The target was the sporulation initiation factor Spo0A C-terminal domain-containing protein from Lachnospiraceae.

Target sequence, possibly a single domain: MNPEKKQKIEKNLRIIAKREGITPEEVKSEIGRAVSYAMKSSDPKVQHFWNSFPCEGDSPTVEEVIAYLAEKLSKEIW

Starting nanobody (VHH), numbered sequentially rather than by an antibody scheme: QVQLQESGGGLVQPGGSLRLSCAASGTSAISLFMGWYRQAPGKERELVASIFINYIKDYAESVEGRFTISRDNVKNTLYLQMNSLKPEDTAMYYCRDFLSDSWGQGTQVTVSS

Modelled complex:
């Protein structure tokens, strides 16, 4: 993942954390849980989405998910 | 199988407010990434607002500061609060769940002078 993009995402996590009154680690943990839950969906389209998701490890990181969704949303709108 | 149903549209005067709702059914899962689109006659469908979980919200420039996206995870419902409505906001408004690529049927918003 692009280092500049990663720094942007981390800055946004800190902004969210300050707004919510929790730590950036807690925000990241909550996002990770939501992603893990979505990955267990029995909906075939959701399973296809996760099966085709580009990630380096066995599963996507929170940063990878945020970056991918921002890129995909930008392409589909513009 | 996710089903999305929009409601809350209607006829409103310029400067008025509406709150759109999008109820998700056919699953107990909380949708991770959802958004509102709109399409005016003769125009392309455009993203109006999106929300990732409850934290990351994004808005089209044309509605920034006037529209607010939110969700209620208990009711599994997505909302769009529309304030300071203008005639150019007139469109059919659609709810979308990005991961399942599911769309609602739409709710009409008409802002008449």
């Amino acid at each position: 993942m692009n280092p500049e993009k990663k720094q942007k995402i981390e800055k946004n996590l800190r902004i969210i954390a300050k707004r919510e009154g929790i730590t950036p680690e807690e925000v990241k943990s909550e996002i990770g849980r939501a992603v893990s839950y979505a990955m267990k969906s029995s909906d075939p389209k959701v399973q296809h989405f996760w099966n085709s998701f580009p990630c380096e490890g066995d599963s996507p990181t929170v940063e990878e998910v945020i970056a991918y969704l921002a890129e995909k949303l930008s392409k589909e709108i513009w | 199988q996710v089903q999305l149903q929009e409601s809350g549209g209607g006829l409103v005067q310029p400067g008025g407010s509406l709150r759109l709702s999008c109820a998700a059914s056919g699953t107990s899962a909380i949708s991770l990434f959802m958004g509102w689109y709109r399409q005016a006659p003769g125009k392309e469908r455009e993203l109006v607002a999106s929300i990732f979980i409850n934290y990351i919200k994004d808005y089209a420039e044309s509605v920034e500061g006037r529209f607010t996206i939110s969700r209620d995870n208990v009711k599994n419902t997505l909302y769009l609060q529309m304030n300071s409505l203008k005639p150019e906001d007139t469109a059919m408004y659609y709810c979308r769940d990005f991961l399942s690529d599911s769309w609602g049927q739409g709710t009409q918003v008409t802002v008449s002078s």

All structures and binding outcomes below are computed predictions, not measurements.

The first candidate carried F52Y/I56D in CDR2 of the starting nanobody, which served as the initial template. That design could not be placed reliably on the target, so no contacts could be assigned to its Phe52 or Ile56. The predicted binding outcome, compared with the template, was a loss. Placement remained uncertain, leaving no structural explanation, and the pair was dropped.

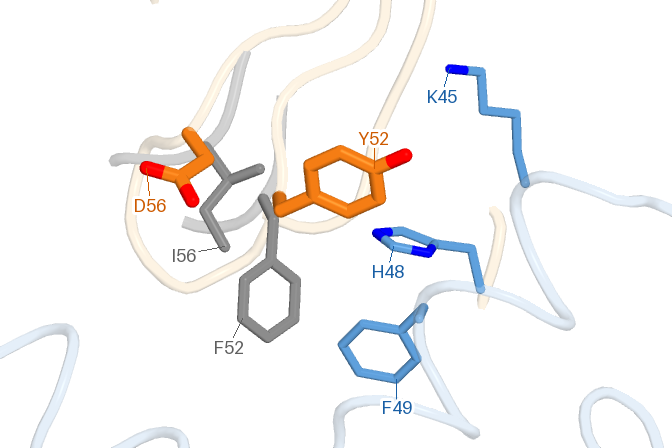
F52Y/I56D near target Lys45, His48 and Phe49, with the old binder laid onto the new pose (in close-ups, old side chains are gray, new ones orange and target residues blue). Here and below, any dashes link polar atoms that lie close in one sampled model; the text counts only contacts that most of the models share.

Y55R replaced an aromatic CDR2 residue, whose partners were likewise unknown, with a positively charged one. Predicted affinity stood below that of the template. This candidate also lacked a dependable pose from which to read a cause, and it was not kept.

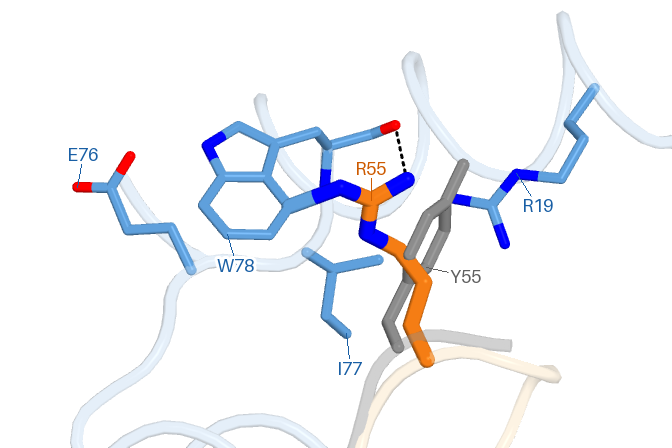
Y55R near target Arg19, Glu76, Ile77 and Trp78, with the old binder laid onto the new pose.

L99D put a carboxylate in place of CDR3 Leu99, which had no assignable contacts. The mutation seemed to hurt modelled binding. The binding mode was still unresolved, so the loss of useful nonpolar surface could only be conjectured. The starting design remained the template.

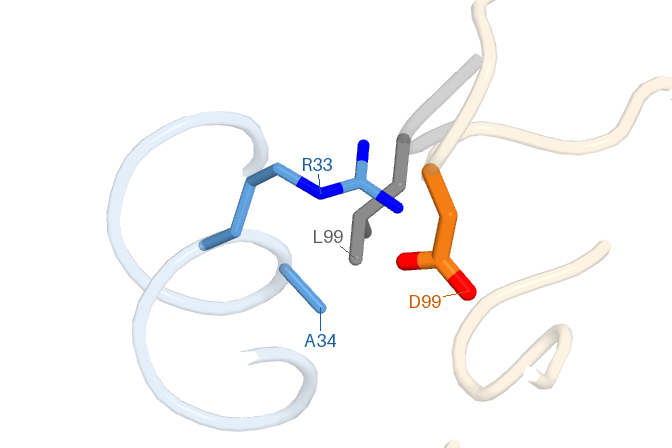
L99D near target Arg33 and Ala34, with the old binder laid onto the new pose.

I30Y/S50N changed Ile30 in CDR1 and Ser50 in CDR2, neither of which had a defined partner. The prediction suggested that the pair might render the binder more potent than the template. A credible pose emerged, in which binder Tyr30 rested against target Tyr37 while binder Asn50 made no persistent contact. The aromatic pairing may have helped to settle the complex, although neither mutation was tested alone. Both were carried forward.

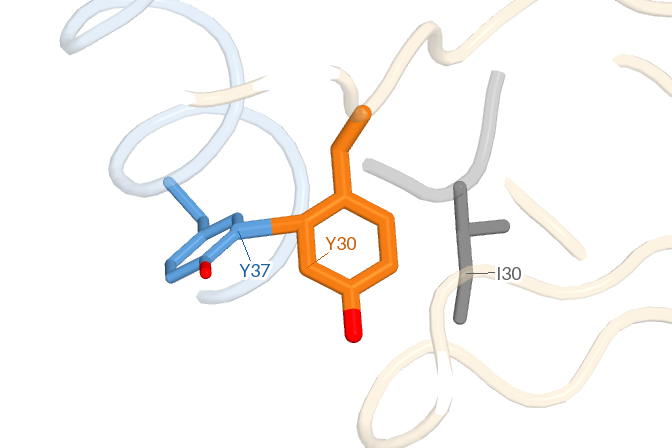
I30Y beside target Tyr37.

I53T altered a CDR2 residue that lay against target Ile31 and Leu69. The computed affinity exceeded that of the template. Binder Thr53 kept only the Ile31 contact, but the adjacent Phe52 left target Ile77 and engaged Ile31, Val65 and Ile66, while binder Phe33 lost touch with target Phe49. A smaller residue at position 53 plausibly let its neighbour settle among the hydrophobic faces of the target helices. This candidate became the template.

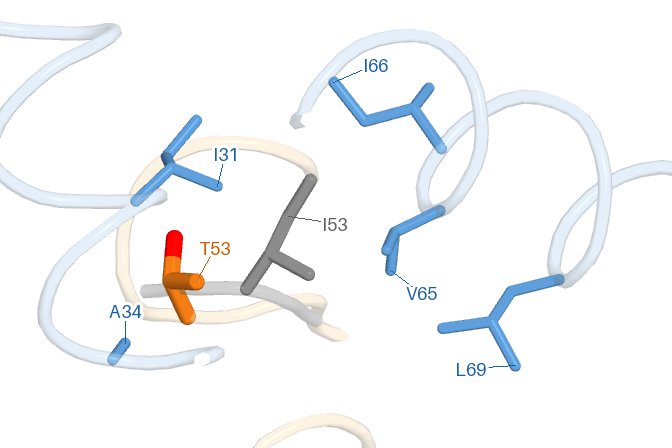
I53T with target Ile31, Ala34, Val65, Ile66 and Leu69.

Y55F removed the hydroxyl from CDR2 Tyr55, which contacted target Ile16, Glu20, Val27, Glu30 and Ile31, with a hydrogen bond to Glu30 and a backbone hydrogen bond to Arg19. Against the template, the predicted binding outcome was roughly a wash. Binder Phe55 retained the packing and the backbone bond and added target Ile22, but gave up the bond to Glu30. The ring therefore appeared to matter more than its hydroxyl. The template kept tyrosine.

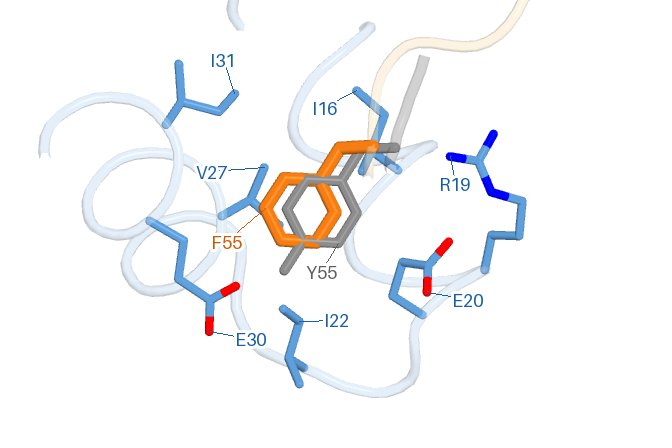
Y55F among target Ile16, Arg19, Glu20, Ile22, Val27, Glu30 and Ile31.

F33S removed a CDR1 ring that leaned on target Leu69 and Leu73. Modelled affinity after the mutation stood above that of the template. Binder Ser33 only grazed those leucines, yet binder Asn50 now reached target Leu73, and the binder's framework Tyr37 met target Glu76 through both packing and a hydrogen bond. The bulky ring had probably held this face of the nanobody away from the target helix. Ser33 was retained.

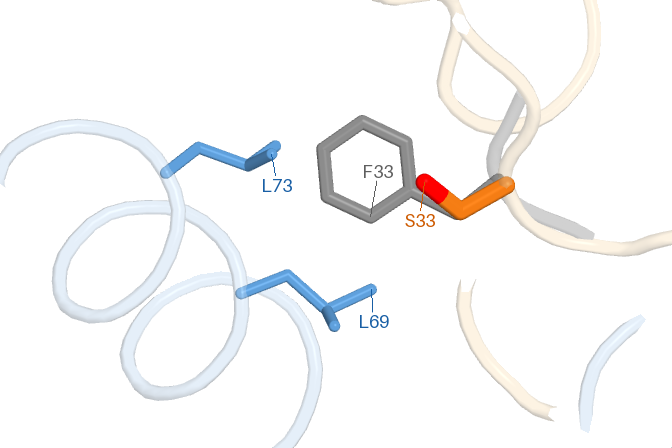
F33S beside target Leu69 and Leu73.

A29H/D58T changed CDR1 Ala29, which had no lasting target contact, and CDR2 Asp58, which brushed target Ile77. The pair seemed to help predicted binding. The new contacts were faint, binder His29 with target Ser41 and binder Thr58 with target Leu73, and they neither explained the gain nor showed which mutation produced it. Both entered the template.

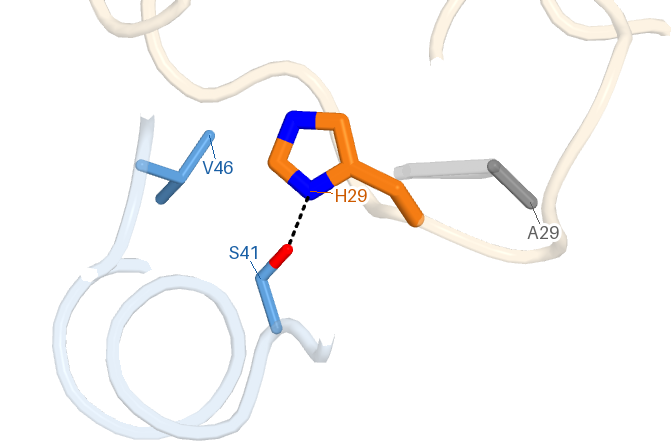
A29H near target Ser41 and Val46.

F52L placed a branched aliphatic side chain at a CDR2 position whose ring touched target Ile31, Val65 and Leu69. In the model, it appeared to make the nanobody a more potent binder than the template. Binder Leu52 sat against target Ile66 and Leu69, and binder Ile56 gained contact with target Ile31. Leucine may have suited the shape of this nonpolar patch better, letting the rest of the loop approach. The mutation was carried forward.

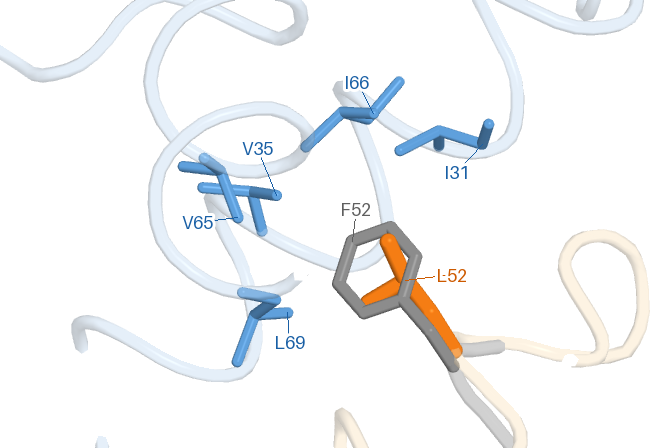
F52L with target Ile31, Val35, Val65, Ile66 and Leu69.

R96N/F98Y altered CDR3, where Arg96 formed a salt bridge with target Glu76 and Phe98 lay among target Phe49, Leu69, Lys72 and Leu73. The predicted affinity conferred by the pair trailed that of the template. Binder Asn96 had no stable partner, and binder Tyr98 kept the ring's contacts except with target Lys72. Loss of the salt bridge was a likely cause, though a cost from the added hydroxyl could not be excluded. Neither mutation was kept.

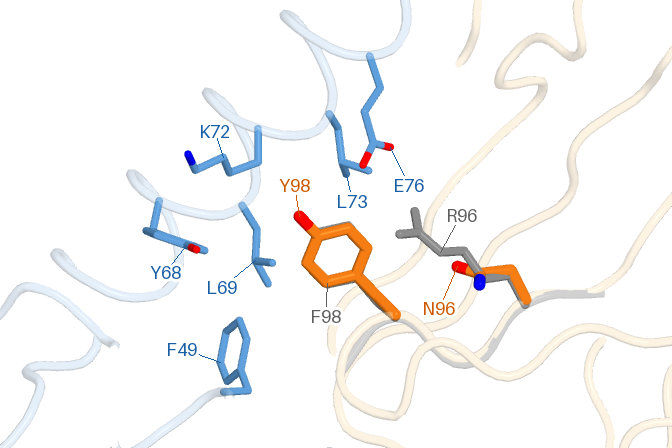
R96N/F98Y with target Phe49, Tyr68, Leu69, Lys72, Leu73 and Glu76.

L99F enlarged a CDR3 residue that nestled against target Val46, Phe49 and Trp50. Relative to the template, the computed result was a loss of binding strength. Binder Phe99 reached only target Phe49, suggesting that a rigid, flat ring could not follow the surface that leucine fitted. Leu99 stayed in place.

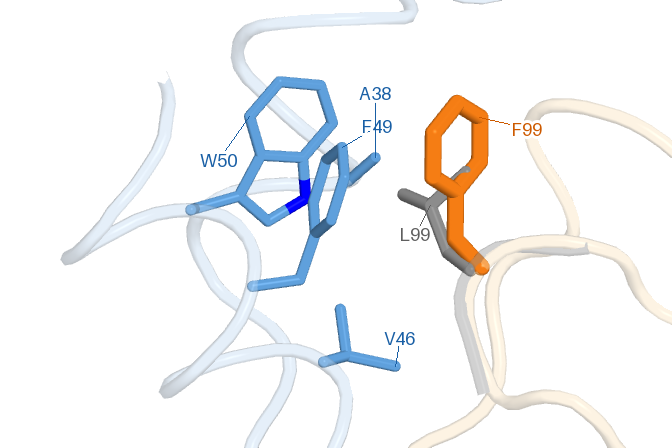
L99F with target Ala38, Val46, Phe49 and Trp50.

Y55V/I56N changed adjacent CDR2 residues. Binder Tyr55 spanned target Ile16, Glu20, Val27, Glu30 and Ile31 and made the backbone hydrogen bond to Arg19, while binder Ile56 touched target Ile16, Ile31 and Ile66. Predicted affinity stood far below that of the template. Val55 retained only target Glu20 and Glu30, without the backbone bond, and Asn56 only target Ile16. Binder Leu32 and Leu52 also parted from target Ala38 and Ile66, respectively. Shrinking one side chain and making the other polar probably dismantled a central hydrophobic cluster, although their shares could not be separated. The candidate was discarded.

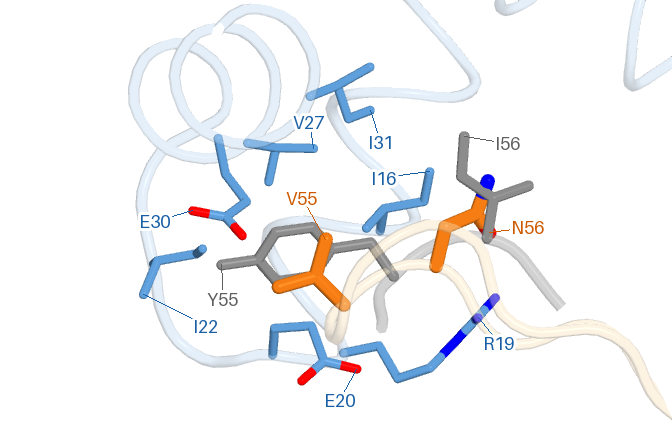
Y55V/I56N among target Ile16, Arg19, Glu20, Ile22, Val27, Glu30 and Ile31.

S28L added nonpolar bulk at CDR1 Ser28, which had no consistent contact with the target. The mutation seemed to matter little for modelled binding. Leu28 found no partner either, as expected of a position outside the interface. Binder Ile56 lost its contact with target Ile31 at no evident cost, and the template was unchanged.

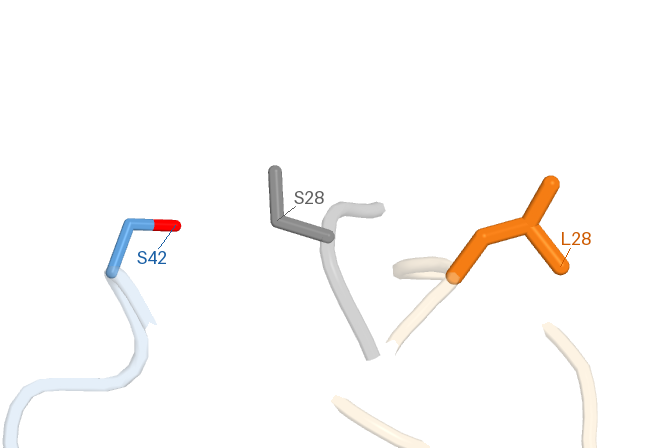
S28L near target Ser42.

L32V shortened a CDR1 side chain lodged against target Ala34, Val35, Ala38 and Trp50. The prediction was that it might leave the binder less potent than the template. Binder Val32 touched only target Val35, and binder Ile56 lost target Ile31. Valine, though still hydrophobic, was probably too short to fill the site, and leucine was kept.

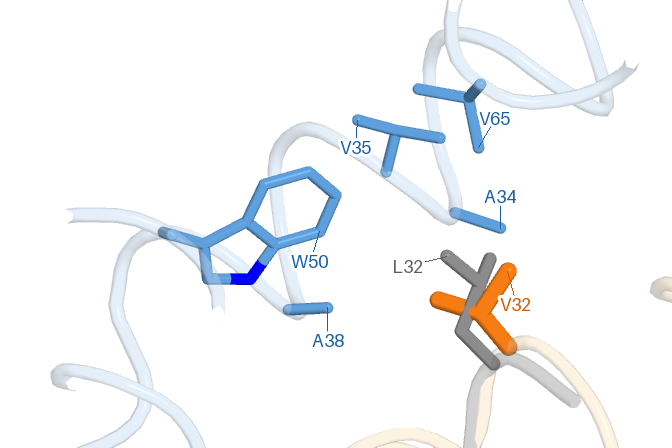
L32V with target Ala34, Val35, Ala38, Trp50 and Val65.

L52K introduced a positive charge where CDR2 Leu52 met target Ile66 and Leu69. The computed affinity trailed that of the template by a wide margin. The nanobody could no longer be placed with confidence, so no new contacts could be read. The likely reason was the cost of burying a charge on a nonpolar patch that had accommodated both phenylalanine and leucine. The mutation was rejected.

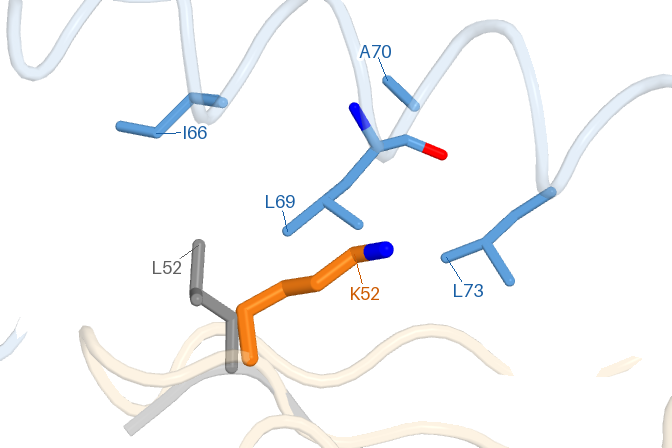
L52K laid onto the earlier design's pose, with target Ile66, Leu69, Ala70 and Leu73.

F98V trimmed the CDR3 residue that contacted target Phe49, Leu69, Lys72 and Leu73. With the template as the reference, the predicted binding outcome was about even. Binder Val98 touched only target Lys72, and binder Arg96 came close to that similarly charged lysine. These contacts did not explain why the mutation was tolerated, but the ring evidently contributed less than its packing implied. The template retained Phe98.

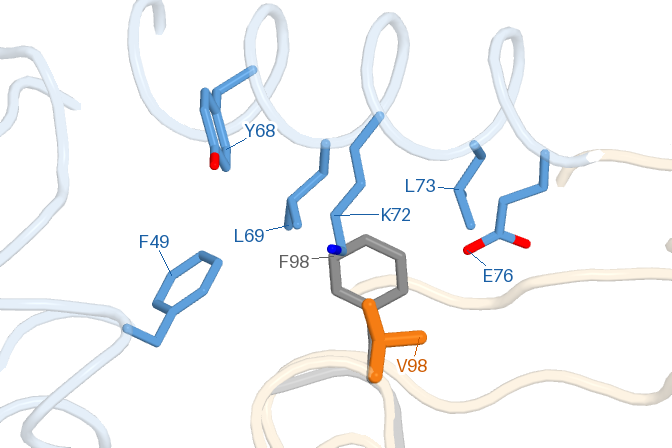
F98V with target Phe49, Tyr68, Leu69, Lys72, Leu73 and Glu76.

L32F put an aromatic ring in place of CDR1 Leu32, which contacted target Ala34, Val35, Ala38 and Trp50. Expected affinity stood below that of the template. Binder Phe32 kept target Ala34, Val35 and Ala38 but exchanged Trp50 for Val65, and binder Leu52 lost target Ile66. Together with the valine result, this suggested a site selective for size and shape as well as hydrophobicity. The mutation was not adopted.

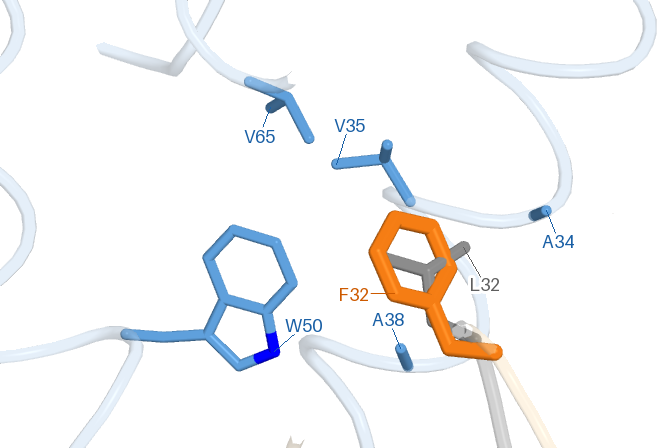
L32F with target Ala34, Val35, Ala38, Trp50 and Val65.

The best design overall was the template established by F52L, which carried A29H/I30Y/F33S/S50N/F52L/I53T/D58T. It was predicted to bind far better than the starting nanobody, and its interface was modelled with confidence.

Final sequence: QVQLQESGGGLVQPGGSLRLSCAASGTSHYSLSMGWYRQAPGKERELVANILTNYIKTYAESVEGRFTISRDNVKNTLYLQMNSLKPEDTAMYYCRDFLSDSWGQGTQVTVSS

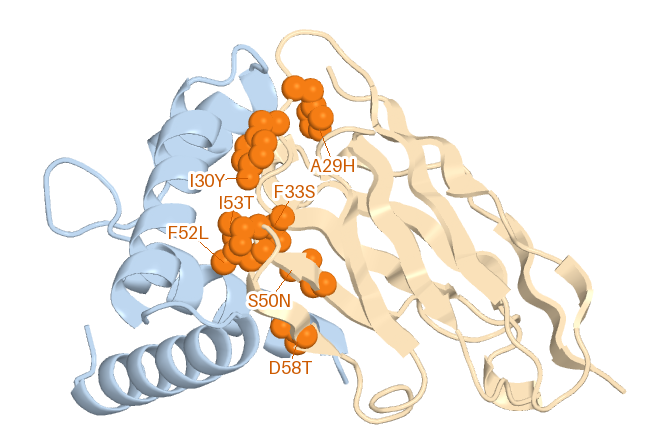
The final complex, with the target in pale blue, the binder in pale orange and the side chains that differ from the start as orange spheres.

Taken together, the predictions favored a binder that covered the target's nonpolar helical faces with closely fitted side chains. In CDR2, this meant leucine at position 52 against target Ile66 and Leu69, an aromatic ring at 55 (tyrosine or phenylalanine) across target Ile16, Val27 and Ile31, and probably a hydrophobic residue at 56. Leucine was also preferred at binder positions 32 and 99, both of which met target Trp50. Around this core, the favored design set binder Tyr30 against target Tyr37 and held target Glu76 through a salt bridge from binder Arg96, a hydrogen bond from framework Tyr37 and a backbone hydrogen bond with framework Leu47.

Smaller residues were favored at binder positions 33 and 53, apparently because they let other residues engage, whereas positions 28 and 98 tolerated leucine and valine, respectively. The predictions argued most strongly against a charge at position 52 and against losing the ring at 55 together with the nonpolar side chain at 56. They also disfavored a smaller or larger residue at 32, phenylalanine or aspartate at 99, and the paired mutation that removed the salt bridge to target Glu76.